The starting design was a nanobody against a glyoxalase-like domain-containing protein from Bacillaceae. It sat against a helix and the neighboring loop, using all three CDRs and part of its framework. All structures and binding effects here were computed, and none were measured.

Target: MLAIDHIIIAAKDPAQAAHKFGQKHNLTTIEGGKHSNWGTYNYLSYFSNDCYIEWLGIFDENLARKSDNPLVQQLVSALSNNIEGMIQFALRTNNMDEYVKHFDKISLDFTGPVPGYRQKPDGSDLHWRMLFPERKLPFLIEWGNGKNVPQDESLINEKQLKSITYEKAGKEYFNKAFQLDSAGVSILLENGKIKFSADQELDFIFE

Starting nanobody: EVQLVESGGGVVQPGGSLRLSCVASRIDLSRSYTAWYRQTPGNQRDWLATISDGGTTYYADSVKGRFTVSRDNAKNTVYLQMNSLRPEDTALYYCRDSTRNYWGQGTLVTVSS

Computed backbone of the complex, before any changes:
Amino acid sequence: MLAIDHIIIAAKDPAQAAHKFGQKHNLTTIEGGKHSNWGTYNYLSYFSNDCYIEWLGIFDENLARKSDNPLVQQLVSALSNNIEGMIQFALRTNNMDEYVKHFDKISLDFTGPVPGYRQKPDGSDLHWRMLFPERKLPFLIEWGNGKNVPQDESLINEKQLKSITYEKAGKEYFNKAFQLDSAGVSILLENGKIKFSADQELDFIFE
Amino acid sequence: EVQLVESGGGVVQPGGSLRLSCVASRIDLSRSYTAWYRQTPGNQRDWLATISDGGTTYYADSVKGRFTVSRDNAKNTVYLQMNSLRPEDTALYYCRDSTRNYWGQGTLVTVSS
Repeated sequence: MLAIDHIIIAAKDPAQAAHKFGQKHNLTTIEGGKHSNWGTYNYLSYFSNDCYIEWLGIFDENLARKSDNPLVQQLVSALSNNIEGMIQFALRTNNMDEYVKHFDKISLDFTGPVPGYRQKPDGSDLHWRMLFPERKLPFLIEWGNGKNVPQDESLINEKQLKSITYEKAGKEYFNKAFQLDSAGVSILLENGKIKFSADQELDFIFE
Repeated sequence: EVQLVESGGGVVQPGGSLRLSCVASRIDLSRSYTAWYRQTPGNQRDWLATISDGGTTYYADSVKGRFTVSRDNAKNTVYLQMNSLRPEDTALYYCRDSTRNYWGQGTLVTVSS
């Protein structure tokens, strides 16, 4: 079953954006790390239902502009047009090759799996894979150890991500890509829901 | 720049065999998912087979048992072995690296009855 893994907020200054958001909403935020191969870095805020917010920015513009990673390309496009805010979200799976096979079978254009890596502050390694279907869809993420959740429970906020709002015009394609069958205005995932709305902007709700 | 070059296409009789090659430059296929597709005029590309970075293989039902995908890491080459060819296998065959979403230019296979 798919789960919401995280949302991505494009930020020119992720540290400042995360700090301001955390102060406003009484959320703990932390530095995540650098993605040296992509020229990006992040700050994070973890919810209690195994998902988080990522504020993503660029520390090496030349490297980011040359990247083949579709999320990095999306970030570069947003920031170069002075757009900050939610640009993307990720769905967690433990069986990414099932989706690769599915995307091939239905001739859905996609990029990936793209390997990811960074070092955690405690010196341990964090590995993942990313799979990007085309057409304004969220990407799939698969962690090497199941989930990205901090060991220090004091870093996990009691609040929960409840829903992500996604454009209703893309509902059919979303359901086809992720092998979902929903007749209603929302789909329940493992840890939250996707709401389909006439609004074309991505949004999220937590409490 | 990344390039994928297919070769090994040609004319073959029904029931015959053909081996296609996809040679990559500036990308390491041993760290990529590589797929074979085919296309007939006026139609979309049809997926045939995929080999993962770890060597796991997947096949479309239409070619399962007749086609085999494999990789030679030393040559940075992915192969499609096609056996028991039929006239409906006539198409332009493409190699694709899905990890970075690159396509080759295609190689033509004609199965003439």

Numbering runs sequentially along each chain, without an antibody scheme, and all mutations were in the nanobody. Its Y33 and Y58 met the target helix at D97, while its Y37, W47 and T50 converged on target D104. CDR3 followed the target's D109 to P113 stretch and also reached target D68.

The first mutant had T to S at position 99 in CDR3, where the threonine hydrogen-bonded to the backbone of target G112 and P113. It underperformed in silico and gave no reliable pose. Serine keeps the hydroxyl, so threonine's methyl group may have helped to orient it.

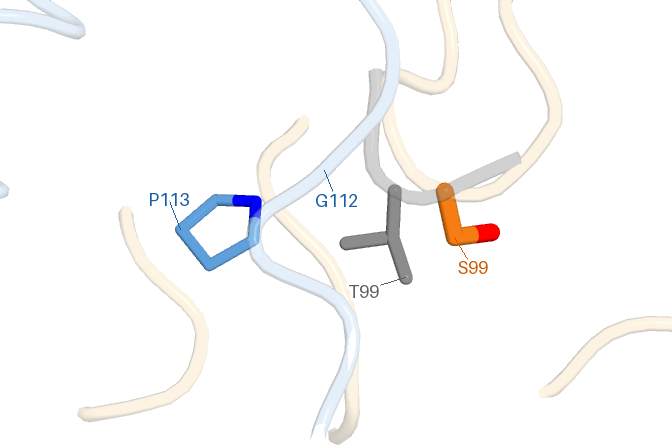
T to S at position 99 beside target G112 and P113, with the old side chain gray, the new one orange and target residues blue. These views use one predicted model apiece and draw its polar contacts as dashes; only those that persist from model to model count as bonds in the text.

Next came T to V at position 50 with Y to L at position 102. These residues had hydrogen-bonded to target D104 and D68, respectively. Predicted binding was sharply reduced, and the complex could not be modelled with confidence. Each mutation removed a hydroxyl beside an aspartate, so either could have been responsible.

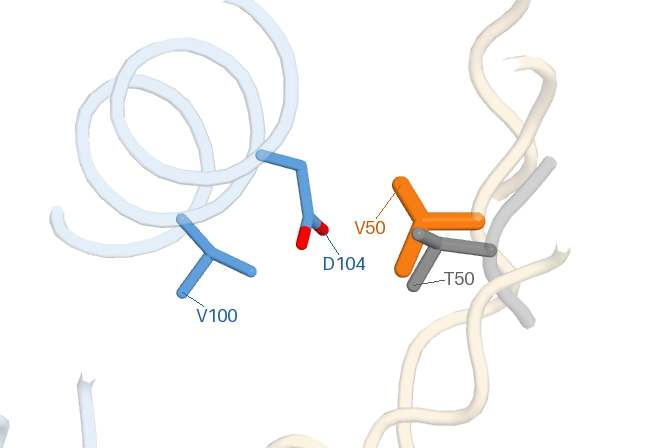
T to V at position 50, with target V100 and D104.

T to S at position 56 altered a CDR2 residue with no lasting target contact. Predicted binding was essentially unchanged, and the threonine stayed. The serine made no stable contact either.

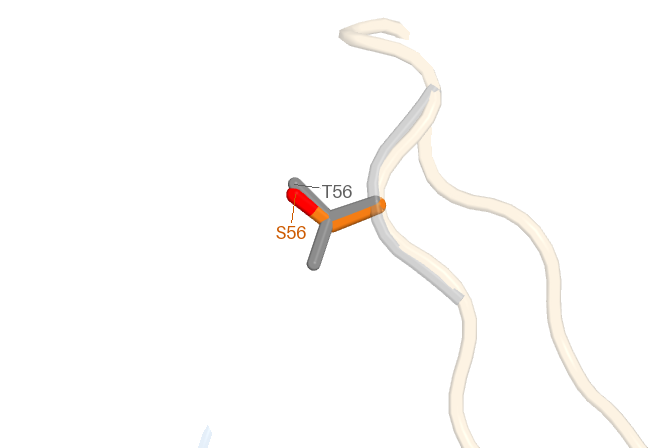
T to S at position 56, with no target residue close enough to draw.

Another mutant combined R to T at position 31, which had no persistent contact, with Y to L at position 102, the partner of target D68. It outperformed the start in silico and became the working design. Neither new residue engaged the target. Nanobody Y37 gained packing on target D104, while nanobody W47 and T50 lost their hydrogen bonds to it, and S98 lost one to the target G112 backbone. These contacts do not explain the gain. Still, leucine was tolerated at 102 here, casting suspicion on V50 in the earlier pair.

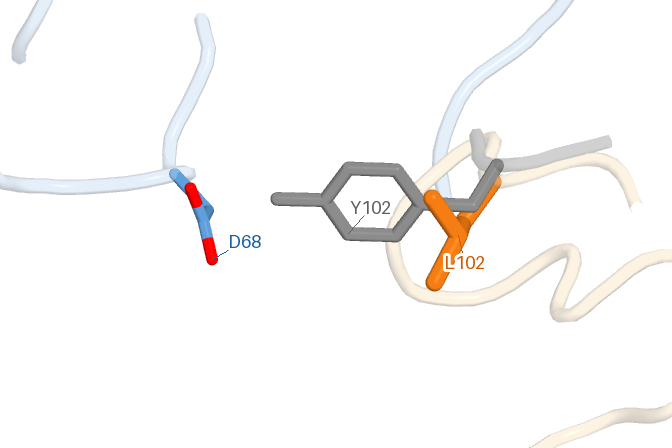
Y to L at position 102, with target D68.

S to N at position 32 was then paired with S to N at position 98. S32 had no regular contact, whereas S98 lay against target F110 and bonded backbone to backbone with G112. The pair was computed to be strongly unfavorable, and no dependable pose emerged. Asparagine may have disturbed that backbone pairing or the shape of CDR1.

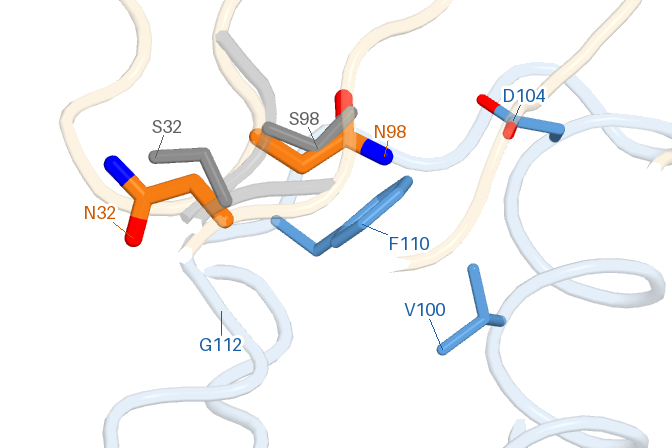
S to N at positions 98 and 32, overlaid on the earlier pose, with target V100, D104, F110 and G112.

R to I at position 96 replaced an arginine that formed salt bridges with target D104 and D109, packed on F110 and hydrogen-bonded to its backbone. This was predicted to weaken binding greatly, leaving the pose uncertain. A short hydrocarbon side chain probably lacked both the reach and the hydrogen-bond donors for this site.

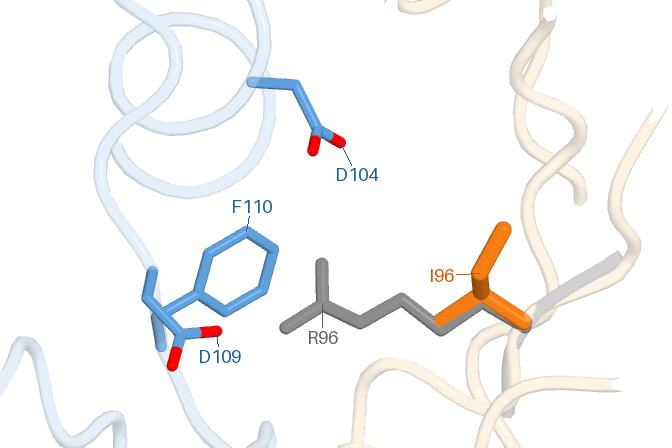
R to I at position 96, overlaid on the earlier pose, with target D104, D109 and F110.

The following mutant carried T to I at position 99 and N to R at position 101. T99 bonded to the target backbone at G112 and P113, and N101 hydrogen-bonded to target D109 while resting on F110 and T111. It underperformed badly in silico, with no trustworthy pose. The missing hydroxyl at 99 or the added bulk at 101 could have dislodged CDR3.

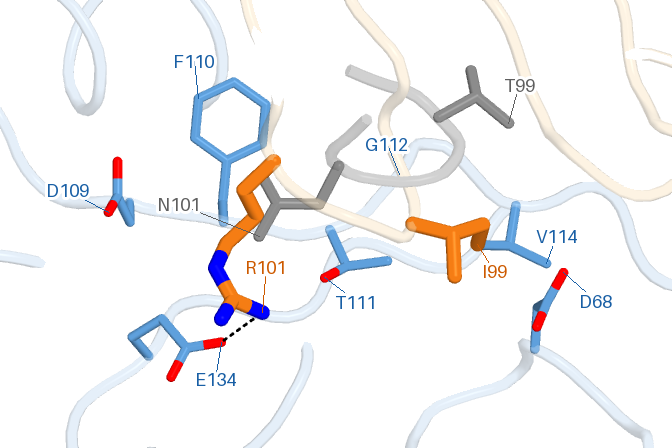
N to R at position 101 and T to I at position 99, with target residues including D109, F110, T111 and G112.

Y to F at position 33 was tried alone. This CDR1 tyrosine hydrogen-bonded to target D97 and R129 and packed against D97, V100 and P113. Predicted binding fell steeply, and the nanobody could not be placed reliably. Only the hydroxyl had been removed, suggesting that its bonds to the charged pair were important.

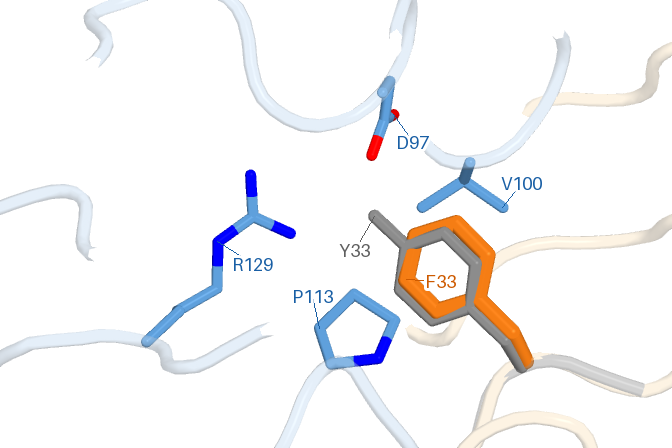
Y to F at position 33, overlaid on the earlier pose, with target D97, V100, P113 and R129.

Y to F at position 33 also appeared with Y to V at position 58. Both tyrosines hydrogen-bonded to target D97, and Y58 lay against D97 and K101. The combination was computed to be very unfavorable, again without a credible pose. Since F33 alone had done much the same, this said little about valine.

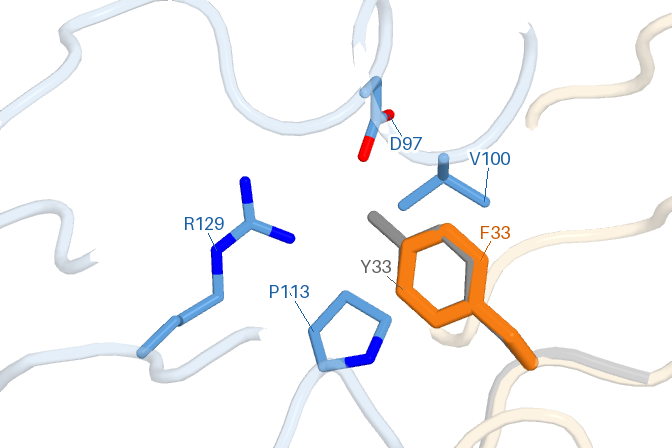
Y to F at position 33 in the double mutant, overlaid on the earlier pose, with target D97, V100, P113 and R129.

Y to W at position 58 was next combined with S to H at position 98, changing residues that contacted target D97 and K101, and F110 and G112, respectively. Predicted binding was greatly improved, and this became the working design. W58 packed on target V100 and K101 and hydrogen-bonded to D104. H98 kept the serine's contacts and added a hydrogen bond to the target F110 backbone. Around target D104, nanobody T50 regained its bond, while Y37 and R96 let go. Both new rings offer a broad surface plus an NH donor, which plausibly suited this partly greasy, partly polar patch, but their contributions could not be separated.

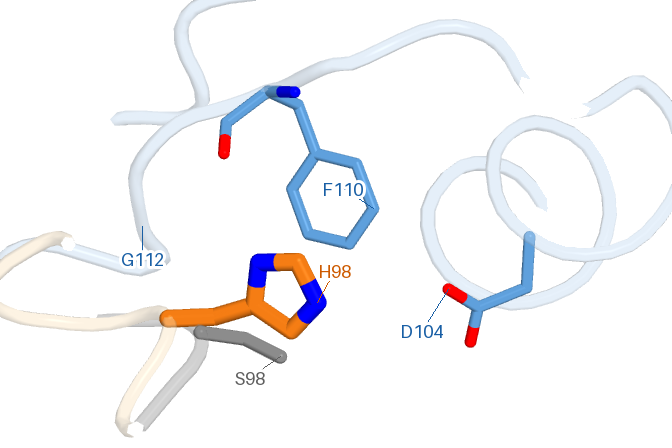
S to H at position 98, with target D104, F110 and G112.

Y to H at position 33 came with D to F at position 53. Y33 bridged target D97 and R129, and D53 only grazed R129. The mutant underperformed by a wide margin in silico. H33 still packed on target V100 and P113 but lost the hydrogen bonds, perhaps because it was too short. New packing of F53 on target R129 and a backbone bond from nanobody Y59 to target K105 evidently did not compensate.

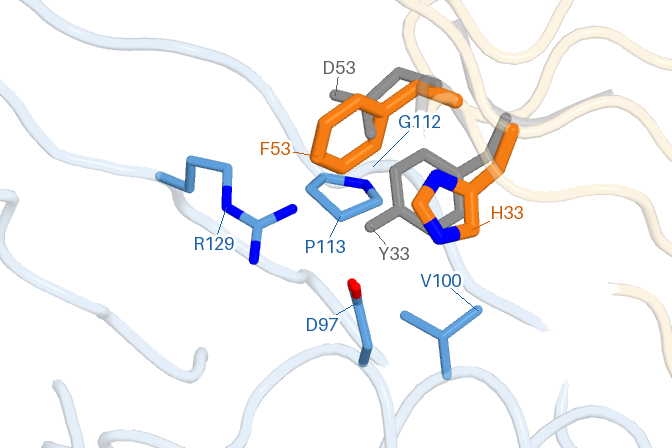
Y to H at position 33 and D to F at position 53, with target D97, V100, G112, P113 and R129.

A further mutant joined Y to F at position 33, the link to target D97 and R129, with T to S at position 50, a partner of D104. Predicted binding was reduced. This time a pose held, with S50 keeping its hydrogen bond and F33 keeping only the packing. That again pointed to the tyrosine hydroxyl.

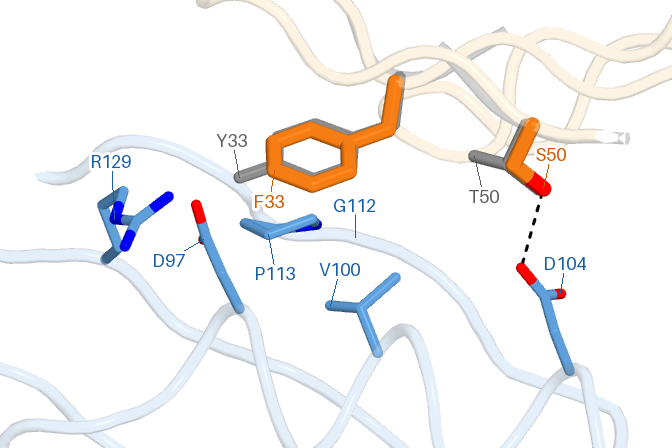
Y to F at position 33 and T to S at position 50, with target residues including D97, D104 and R129.

D to N at position 53 was tested alongside R to K at position 96. D53 brushed target R129, and R96 formed a salt bridge with target D109. The pair was predicted to weaken binding severely and yielded no convincing pose. Lysine's charge may not have substituted for arginine's broader hydrogen-bonding group, although neutralizing D53 could also have contributed.

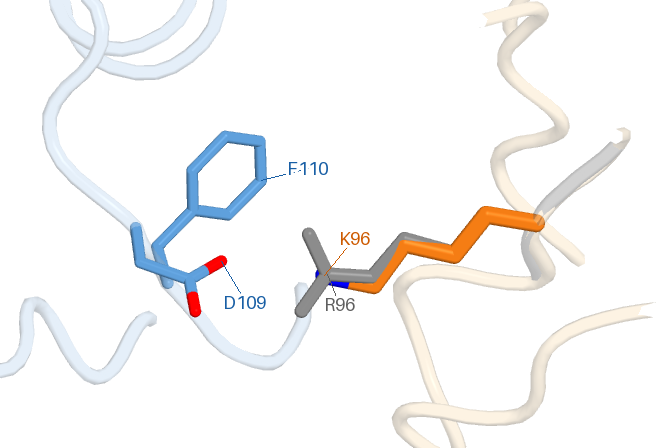
R to K at position 96, overlaid on the earlier pose, with target D109 and F110.

Then came W to H at position 58 and T to Y at position 99. W58 covered target V100 and K101 and bonded to D104, while T99 bonded to the target P113 backbone. The computed effect was heavily unfavorable, with the pose unresolved. Histidine may have covered too little of the helix, or tyrosine may have crowded the target backbone.

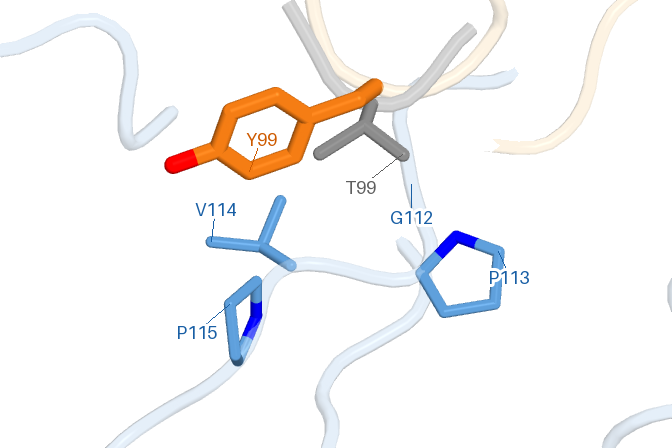
T to Y at position 99, with target G112, P113, V114 and P115.

N to G at position 101 removed a side chain that by now only skimmed target T111. Predicted binding was improved, and the mutation joined the working design. The glycine made equally little contact, but nanobody H98 traded its bond to the target F110 backbone for one to D104, and R96 lost its salt bridge with target D109. Glycine's flexibility may have let CDR3 settle differently.

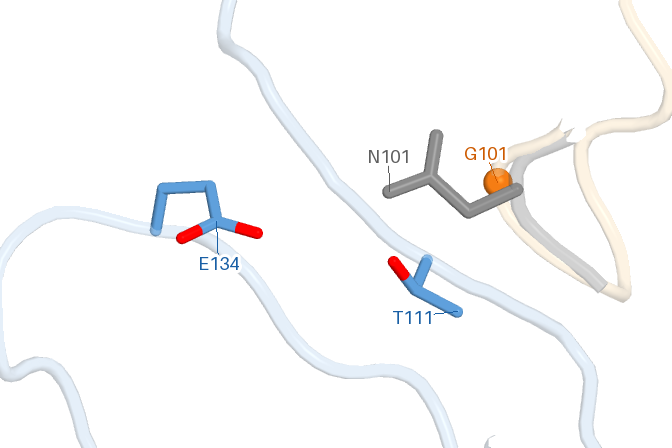
N to G at position 101, with target T111 and E134.

T to I at position 50 was paired with Y to N at position 59. T50 hydrogen-bonded to target D104, and Y59 lightly touched K105. This mutant strongly underperformed in silico. I50 only grazed target V100 and D104, and N59 made no lasting contact. Nanobody W58 shifted from target V100 and D104 toward D97, and W47 came off target K105, though Y37 regained a bond to D104. As with valine, a nonpolar group beside the aspartate was the likelier problem.

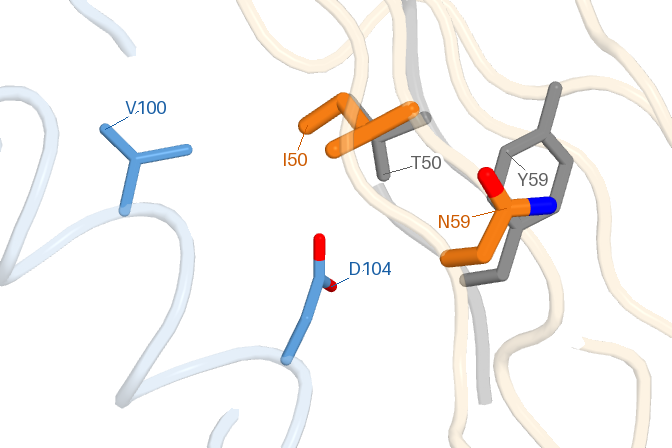
T to I at position 50 and Y to N at position 59, with target V100 and D104.

R to P at position 96 replaced a residue that still hydrogen-bonded to the target F110 backbone. Predicted binding dropped drastically, and no pose was well supported. Proline cannot donate a hydrogen bond and may also have distorted the base of CDR3.

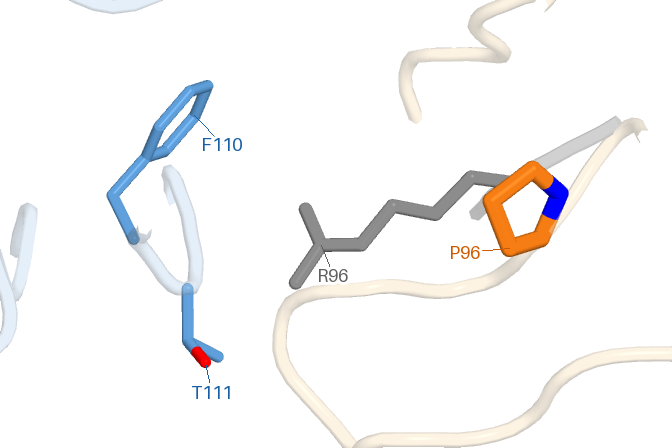
R to P at position 96, overlaid on the earlier pose, with target F110 and T111.

L to I at position 29 and T to S at position 57 changed residues without sustained target contact. The pair was computed to be about neutral and was not kept. Both new residues also stayed clear of the target.

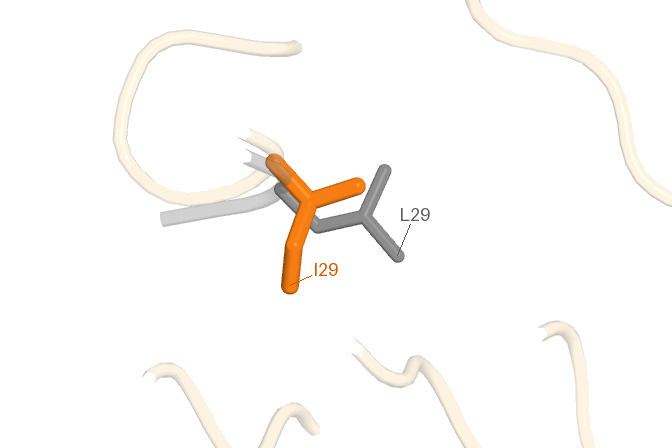
L to I at position 29, with no target residue close enough to draw.

The best design overall therefore carried T31, W58, H98, G101 and L102. It far outperformed the start in silico, with a confidently modelled interface.

Final nanobody: EVQLVESGGGVVQPGGSLRLSCVASRIDLSTSYTAWYRQTPGNQRDWLATISDGGTTWYADSVKGRFTVSRDNAKNTVYLQMNSLRPEDTALYYCRDHTRGLWGQGTLVTVSS

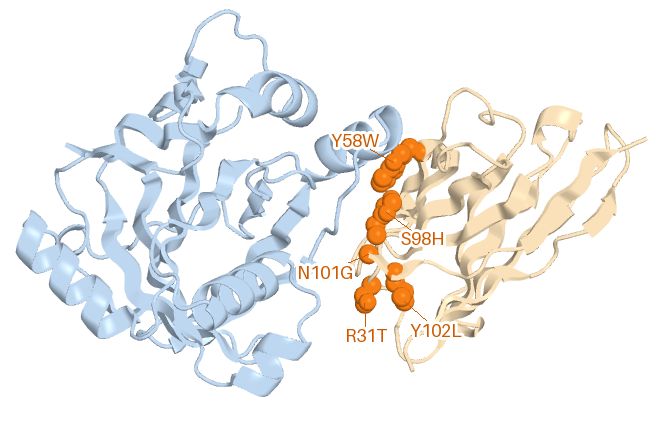
The final complex, with the target pale blue, the nanobody pale orange and side chains that differ from the start as orange spheres.

For this target, the predictions favored a tyrosine at nanobody position 33, packing on target V100 and P113 while its hydroxyl bridged D97 and R129. They favored surrounding target D104 with hydrogen-bond donors: W47, a small hydroxyl-bearing residue at 50, and the jointly introduced W58 and H98, whose rings also packed on the target. In CDR3, they favored R96, H98 and T99 bonding to the target backbone from F110 to P113, with glycine at 101. Contacts to target D68 and D109 appeared dispensable. The changes to avoid, according to the predictions, were replacing Y33, R96 or T99, even conservatively, and probably putting a nonpolar side chain at 50.